# A minibinder against a LysR substrate-binding domain

## The starting design

The starting design was a 68-residue minibinder against a LysR substrate-binding domain-containing protein from the Rhizobium/Agrobacterium group. All structures and outcomes described here were computed, and none was measured.

Target sequence: MHLRALPKRAIVEALIVGDIDVAITLSPITTPTVLGQLLTKVNVVAGMRKDDPLAECDVVRPEDLDARRLISYGSRAEVGANLDDALAAARRKRDLAIQIASSVGAAPLVREGLGIALVDGLVAWHGFKGLAARVIPEVDMQLAVSINNARPESRFLQLFLAALRAAI

Starting binder sequence: MISRKAFLIEWLQLAFAVADDDDDDDDDDDDGAIYLSFRSLDGDGDDEEELYRAMEKIYKKALKKLNS

This is the structural model for those sequences.
Amino acid sequence: MHLRALPKRAIVEALIVGDIDVAITLSPITTPTVLGQLLTKVNVVAGMRKDDPLAECDVVRPEDLDARRLISYGSRAEVGANLDDALAAARRKRDLAIQIASSVGAAPLVREGLGIALVDGLVAWHGFKGLAARVIPEVDMQLAVSINNARPESRFLQLFLAALRAAI
Amino acid sequence: MISRKAFLIEWLQLAFAVADDDDDDDDDDDDGAIYLSFRSLDGDGDDEEELYRAMEKIYKKALKKLNS
């Protein structure tokens, strides 16, 4: 079993040629050969220092971020574009103080007091001491799986998908 | 003792964190994707147990990377 790092544009090719058996993404992919299936919605979270006043709230709303320095993905990244779209639906725009390419890269910046991170809620913040995450309830992404619909599912792929669907 | 359900959720969170961290070279449009291949699994014995052992190997490697 191998975890691979690939650009999203390579997912379709990798599934077709059999280099990967499944892709898990934050937005569905649908083509004639590859079928994306929505698993669940994933909230966007605000990542902050534990001593931040916003850490006293149960949730963070988009308006709570208006005067804050924001650390997040650029708009050219698919995650960043999805964040922009979700915030636009709440009549908000992101004004980034710091642009990141990786959600893990935001944690040291937040720890140094450089701002509030806006990242996907699947980031494992529990491993970062001194940091907190709060859900932004009106902003979400779509956790999806993509498989080669033209090929039989292997026994292990079937087991993995069944476990994943049961867990969410 | 953690349930397999709770382990799978934590495994997903960790796998996304590691996948994002490895993509530091060039491309901003691919953050947060997980790509899996099962071809290395033998299928001898309990297949479900073999799957979770392989997932545990990925989990331990990801924890080590994030803590370094």
């Amino acid at each position: 079993m191998h975890l691979r790092a690939l650009p999203k544009r390579a997912i379709v090719e990798a599934l077709i040629v059999g280099d990967i058996d499944v892709a898990i993404t934050l937005s569905p992919i649908t083509t004639p050969t590859v079928l994306g299936q929505l698993l669940t919605k994933v909230n966007v979270v605000a990542g902050m220092r534990k001593d931040d006043p916003l850490a006293e709230c149960d949730v963070v709303r988009p308006e709570d971020l208006d005067a804050r320095r924001l650390i997040s993905y650029g708009s050219r990244a698919e995650v960043g574009a999805n964040l922009d779209d979700a915030l636009a639906a709440a009549r908000r725009k992101r004004d980034l103080a710091i642009q990141i390419a990786s959600s893990v890269g935001a944690a040291p910046l937040v720890r140094e007091g450089l701002g509030i991170a806006l990242v996907d809620g699947l980031v494992a913040w529990h491993g970062f001491k001194g940091l907190a995450a709060r859900v932004i309830p009106e902003v979400d992404m779509q956790l999806a799986v993509s498989i080669n619909n033209a090929r039989p599912e292997s026994r292990f792929l079937q087991l993995f998908l069944a476990a994943l669907r049961a867990a969410i | 003792m953690i349930s397999r359900k709770a382990f799978l959720i934590e495994w997903l969170q960790l796998a996304f964190a590691v996948a994002d961290d490895d993509d530091d070279d060039d491309d901003d449009d691919d953050d947060g994707a997980i790509y899996l291949s099962f071809r290395s699994l033998d299928g001898d014995g309990d297949d479900e147990e073999e799957l979770y052992r392989a997932m545990e190997k990925i989990y331990k490697k990801a924890l080590k990377k994030l803590n370094s």

The binder's first helix lay along a hydrophobic target surface that included Ile24, Leu122, Phe160 and Ala167. An aspartate-rich loop reached target Arg9 and Arg76, then led into a short strand, binder residues 34 to 37, which formed backbone hydrogen bonds with target His2, Arg4, Asp21, Val22 and Ile24. From the next loop, binder Phe38 rested among target Met1, Val22, Phe156, Leu157 and Phe160. The second helix covered the target's N-terminus and its helix around Phe156.

Each variant introduced several binder mutations into the best design so far and was compared with that design.

## The helices and the strand between them

The first variant changed tryptophan 11 to tyrosine, aspartate 47 to leucine and isoleucine 58 to phenylalanine. The modelled interface deteriorated sharply, and the starting design was kept. No reliable binding arrangement emerged, so the new contacts were unknown. Binder Trp11 had touched target Met1 and Phe160, Ile58 had touched target Met1 and Leu3, and Asp47 had formed a salt bridge with target Arg155 that leucine cannot make.

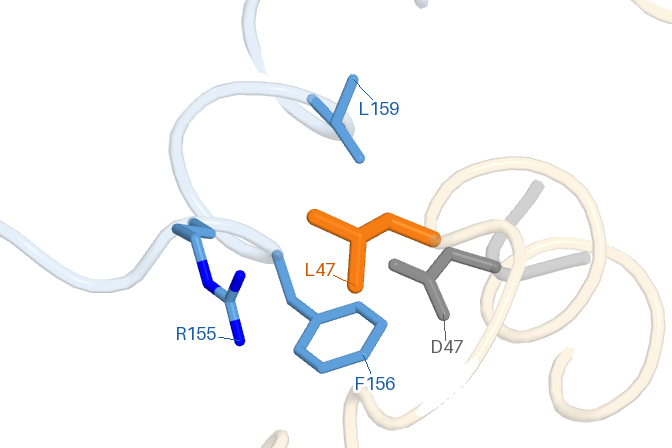
Aspartate 47 to leucine beside target Arg155, Phe156 and Leu159, with the old side chain gray, the new one orange and target residues blue. Each close-up shows one of several predicted models, with close polar atoms joined by dashes; only those that persist from model to model count as bonds in the text.

With leucine 8 to methionine, tyrosine 35 to serine and serine 37 to aspartate, the modelled interface improved, and this became the best design so far. The longer, flexible Met8 added target Phe160 to its helix contacts. On the binder strand, Ser35 gave up target Ile11 and Ala23 but kept the backbone bond to target Arg4, while Asp37 gained a side-chain hydrogen bond to target His2. No mutation could be credited individually.

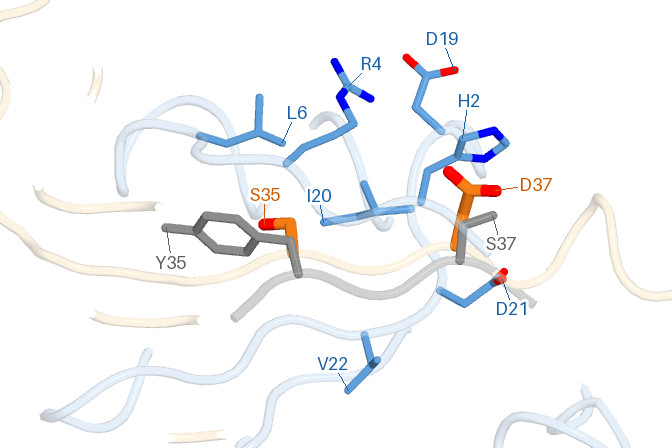
Tyrosine 35 to serine and serine 37 to aspartate, with target His2, Arg4, Leu6, Ile20 and Asp21.

Combining serine 40 to glutamine, aspartate 47 to glutamate and alanine 54 to proline was expected to hurt considerably. Binder Gln40 lost the hydrogen bond to the target Met1 backbone, and Glu47 held its salt bridge to target Arg155 but left Phe156. Binder Pro54 still touched target Met1, although proline lacks a backbone NH and may have strained the second helix.

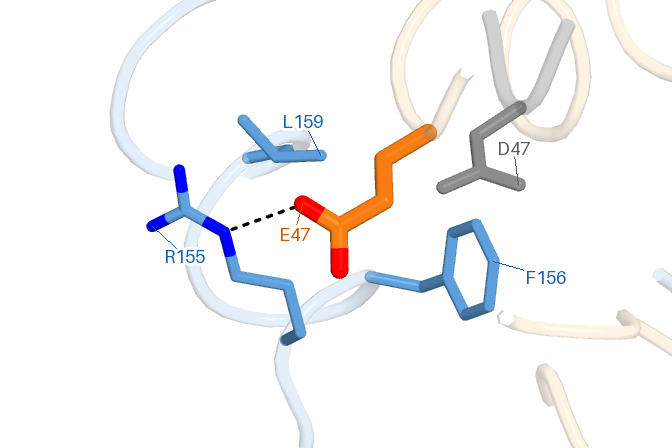
Aspartate 47 to glutamate near target Arg155, Phe156 and Leu159.

Serine 35 to alanine, arginine 39 to serine and isoleucine 58 to leucine left the modelled interface essentially unchanged and were not adopted. Binder Ala35 preserved the strand pairing, suggesting that the hydroxyl was dispensable. Binder Ser39 dropped a hydrogen bond to the target Asp19 backbone, and Leu58 covered target Met1 and Leu3 as isoleucine had.

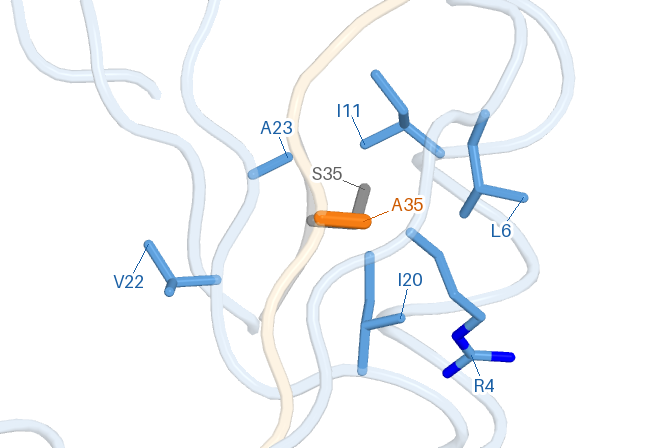
Serine 35 to alanine beside target Arg4, Leu6 and Ile20.

The next variant carried phenylalanine 16 to methionine, isoleucine 34 to alanine and phenylalanine 38 to tyrosine, and its modelled interface deteriorated greatly. Binder Met16 lost target Leu143 while reaching Thr25 and Glu78. Binder Ala34 kept its backbone bond but no longer filled the space against target Leu3 and Ile24. Binder Tyr38 brought a hydroxyl into largely nonpolar surroundings. Poorer hydrophobic packing was a plausible cause.

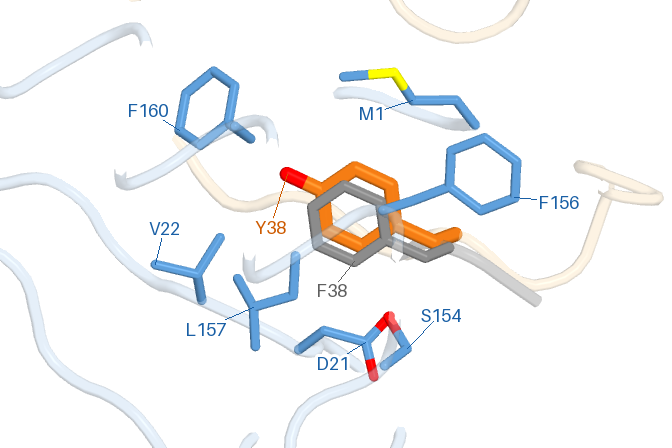
Phenylalanine 38 to tyrosine among target Met1, Val22, Phe156, Leu157 and Phe160.

Alanine 19 to valine, serine 35 to aspartate and leucine 41 to glycine were together expected to hurt badly. Binder Val19 gained contact with target Leu3 and Ala5, but Gly41 released target Met1 and Phe156. Binder Asp35 paired with target His2 instead of Arg4 and lay near the like-charged target Asp21, suggesting that the strand had slipped.

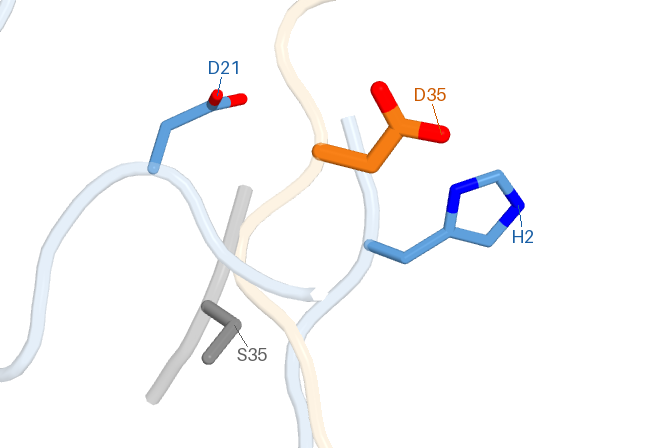
Serine 35 to aspartate near target His2 and Asp21, with the old binder laid onto the new pose.

## The acidic loop and the hydrophobic face

After isoleucine 9 to leucine, aspartate 31 to valine and phenylalanine 38 to leucine, the modelled interface was about as good as before, and the variant was set aside. Binder Leu9 kept target Ala167 but lost Ile168. Binder Val31 exchanged a salt bridge with target Lys8, and an unfavorable approach to Glu78, for contact with Tyr73. The smaller binder Leu38 lost target Val22, Phe156 and Phe160, so gains and losses may have cancelled.

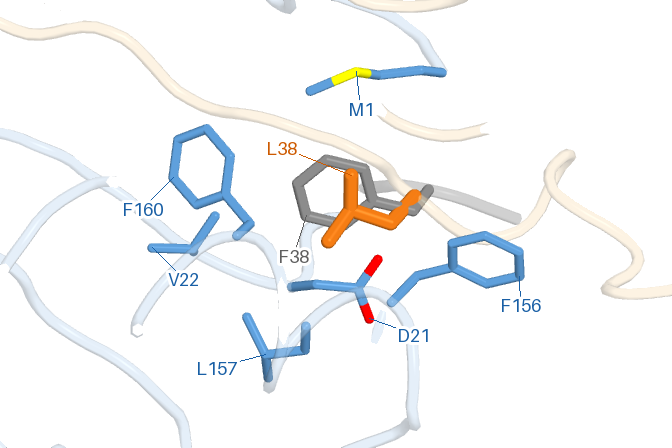
Phenylalanine 38 to leucine, with target Met1, Val22, Phe156, Leu157 and Phe160.

Aspartate 24 to glutamate, aspartate 31 to alanine and alanine 33 to threonine were expected to help, and all were carried forward in the new best design so far. Binder Thr33 hydrogen-bonded to the target Leu6 backbone and nestled against Ile11 and Thr25, which alanine had only grazed. Binder Ala31 gave up the salt bridge to target Lys8, removed a negative charge near Glu78 and met Tyr73. Binder Glu24 made no lasting contact, so the other two mutations were the likelier contributors.

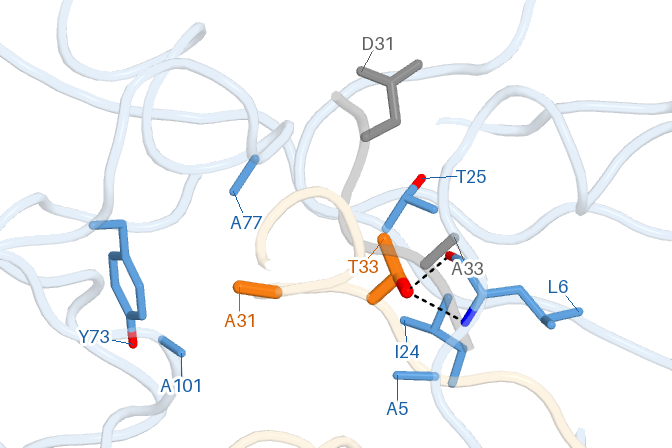
Alanine 33 to threonine and aspartate 31 to alanine, with target Leu6, Thr25 and Tyr73.

Changing phenylalanine 16 to alanine, aspartate 37 to glutamate and leucine 51 to isoleucine made the modelled interface deteriorate steeply. Binder Ala16 vacated the hydrophobic patch of target Ile24, Leu26, Leu122 and Leu143, probably the main cost. Binder Glu37 retained only its backbone bond to target His2, while Ile51 added contact with target Phe156.

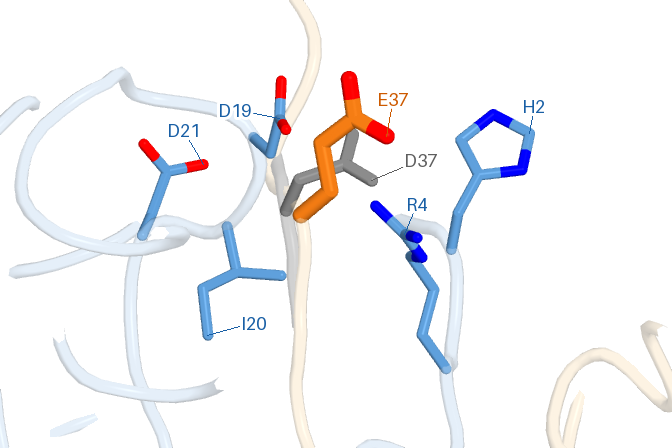
Aspartate 37 to glutamate near target His2, Arg4 and Asp21.

A variant with methionine 8 to leucine, glutamine 13 to leucine and leucine 36 to histidine was expected to hurt severely. It could not be placed on the target with confidence. Leucine had already served at binder position 8, and Gln13 had touched the nonpolar target Leu122. The likeliest problem was therefore polar His36, replacing a binder leucine enclosed by target Met1, Leu3, Val22 and Phe160.

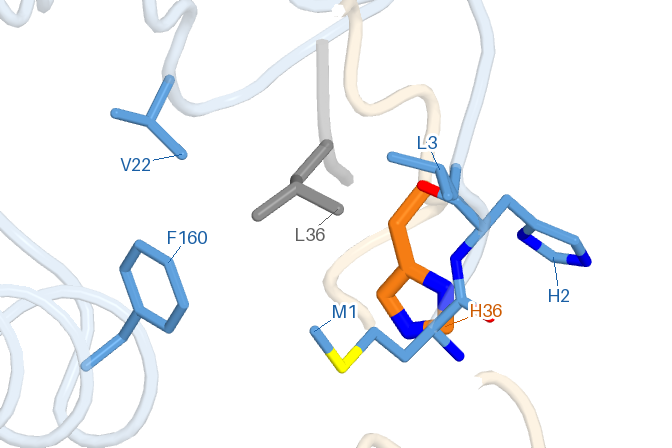
Leucine 36 to histidine among target Met1, Leu3, Val22 and Phe160, with the variant laid onto the earlier design's pose.

Aspartate 28 to glutamate, serine 35 to alanine and phenylalanine 38 to leucine were expected neither to help nor to hurt, and were not retained. Binder Glu28 lost a hydrogen bond to target Gln99, and Ala35 matched the contacts of serine. Binder Leu38 again fell short of target Val22 and Phe160, suggesting that this site tolerated a smaller hydrophobic group.

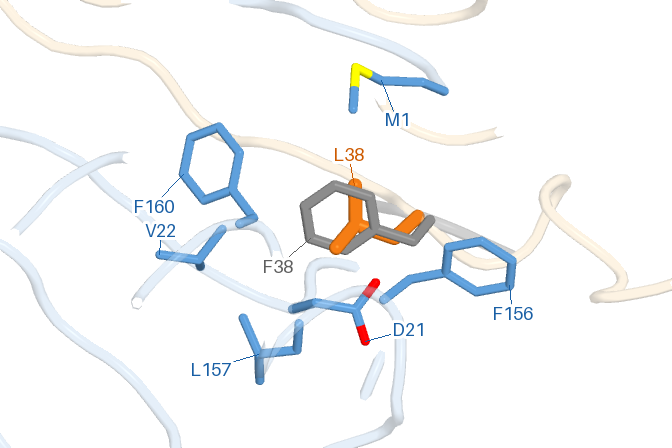
Phenylalanine 38 to leucine beside target Val22, Phe156, Leu157 and Phe160.

## Around target Met1 and Phe160

The modelled interface deteriorated substantially with glutamate 10 to histidine, serine 40 to threonine and methionine 55 to arginine. Binder position 10 stayed clear of the target, and Thr40 kept the bond to the target Met1 backbone. Binder Arg55 touched target Met1 and Phe160 as methionine had. The contacts gave no clear explanation, although burying a charge there may have been costly.

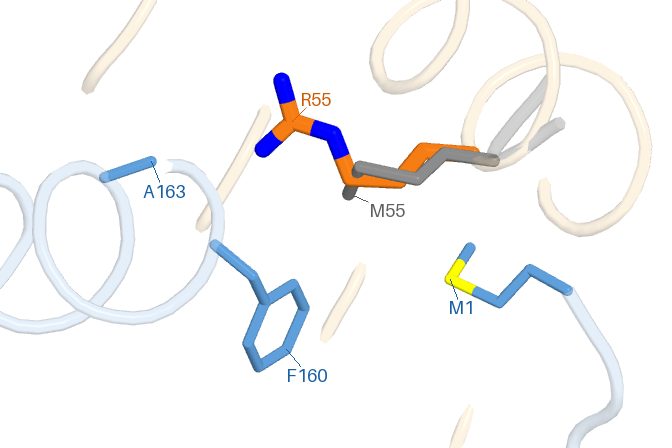
Methionine 55 to arginine near target Met1, Phe160 and Ala163.

Tryptophan 11 to phenylalanine, phenylalanine 38 to tyrosine and leucine 41 to phenylalanine were jointly expected to hurt a great deal. The smaller ring of binder Phe11 reached neither target Met1 nor Phe160. Binder Tyr38 left target Val22 and Phe160 and touched Ser154, while Phe41 simply kept target Phe156. Since leucine at position 38 had lost the same two partners without evident harm, the loss of Trp11 or the added hydroxyl seemed more important.

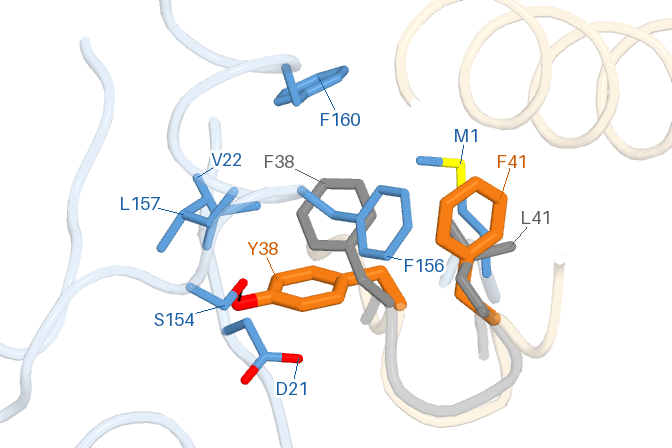
Phenylalanine 38 to tyrosine and leucine 41 to phenylalanine, with target Met1, Ser154, Phe156 and Phe160.

## The approach to the binder strand

With alanine 19 to glutamate, aspartate 20 to leucine and threonine 33 to tryptophan, the modelled interface deteriorated. Binder Glu19 lost target Ala5, and Leu20 touched target Leu3 instead of Ser102. Bulky binder Trp33 reached target Lys8 and Glu78 but forfeited the hydrogen bond to Leu6. Binder Asp29 also lost its salt bridge to target Arg9, suggesting a displaced loop.

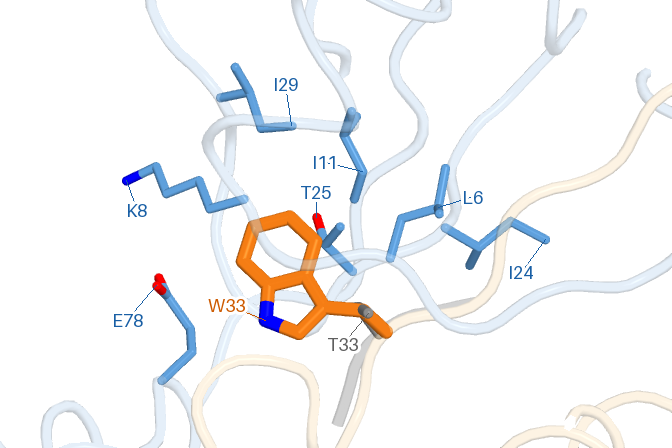
Threonine 33 to tryptophan among target Leu6, Lys8, Ile11, Thr25 and Glu78.

Reverting alanine 31 to aspartate, threonine 33 to alanine and aspartate 37 to serine was expected to hurt. Binder Asp31 left target Tyr73, Ala33 lost the hydrogen bond to target Leu6, and Ser37 held target His2 by the backbone alone. Neighboring binder Asp30 also withdrew from target Ala5 and Leu6, consistent with a less firmly anchored loop.

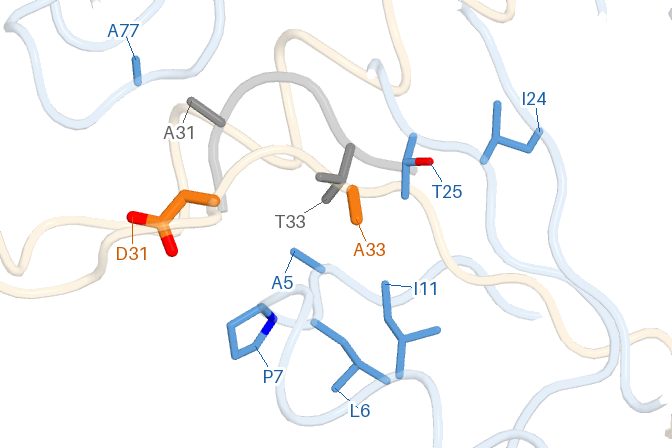
Threonine 33 to alanine and alanine 31 to aspartate, with target Ala5, Leu6, Pro7, Ile11 and Thr25.

Glutamate 10 to aspartate, alanine 31 to glutamate and aspartate 47 to glycine also caused the modelled interface to deteriorate. Binder Asp10 had no steady partner, and Glu31 lost target Tyr73. Binder Gly47 only brushed target Arg155 and Phe156, and glycine may also have loosened the second helix.

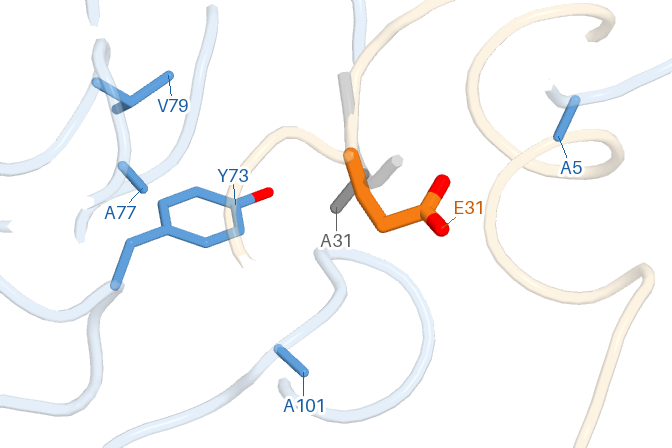
Alanine 31 to glutamate near target Tyr73, Ala77 and Ala101.

Aspartate 27 to glutamate, alanine 31 to aspartate and arginine 39 to tryptophan were expected to hurt as a set. Binder position 27 remained peripheral, and Trp39 met target His2, removing a positive charge near Arg4. Binder Asp31 traded target Tyr73 for Ala77. Every variant that restored an acid at position 31 had fared worse, suggesting a preference for a neutral residue, though none tested this alone.

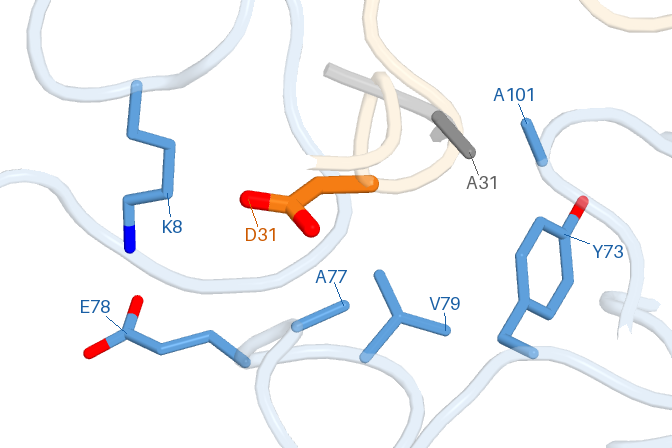
Alanine 31 to aspartate beside target Tyr73, Ala77 and Glu78.

## What the target favors

The best design overall carried leucine 8 to methionine, aspartate 24 to glutamate, aspartate 31 to alanine, alanine 33 to threonine, tyrosine 35 to serine and serine 37 to aspartate. Its modelled interface was confidently predicted and greatly improved over the start.

Final binder sequence: MISRKAFMIEWLQLAFAVADDDDEDDDDDDAGTISLDFRSLDGDGDDEEELYRAMEKIYKKALKKLNS

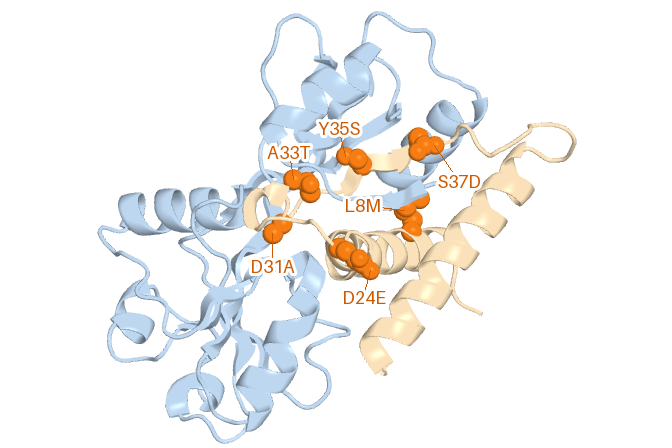
The final complex, with the target pale blue, the binder pale orange and side chains that differ from the start as orange spheres.

The predictions favored a paired strand surrounded by hydrophobic packing, although the combined mutations make each positional preference an inference. Binder Trp11 and Phe16 supplied large aromatic groups against target Met1 and Phe160 and the Ile24 patch, respectively. Binder Met8, Ile34, Leu36 and Met55 added nonpolar bulk, and position 38 accepted phenylalanine or leucine.

Along the strand and its approach, the predictions favored short side chains: alanine at binder position 31 against target Tyr73, threonine at 33 bonding to target Leu6, serine or alanine at 35, and aspartate at 37 beside target His2. Every variant replacing binder Ser40 or Asp47 fared worse. The predictions argued against shrinking binder residues 11, 16 or 34, placing acids at 31 or 35, adding bulk at 33, introducing polar or charged groups at 36, 38 or 55, and putting proline or glycine in the second helix.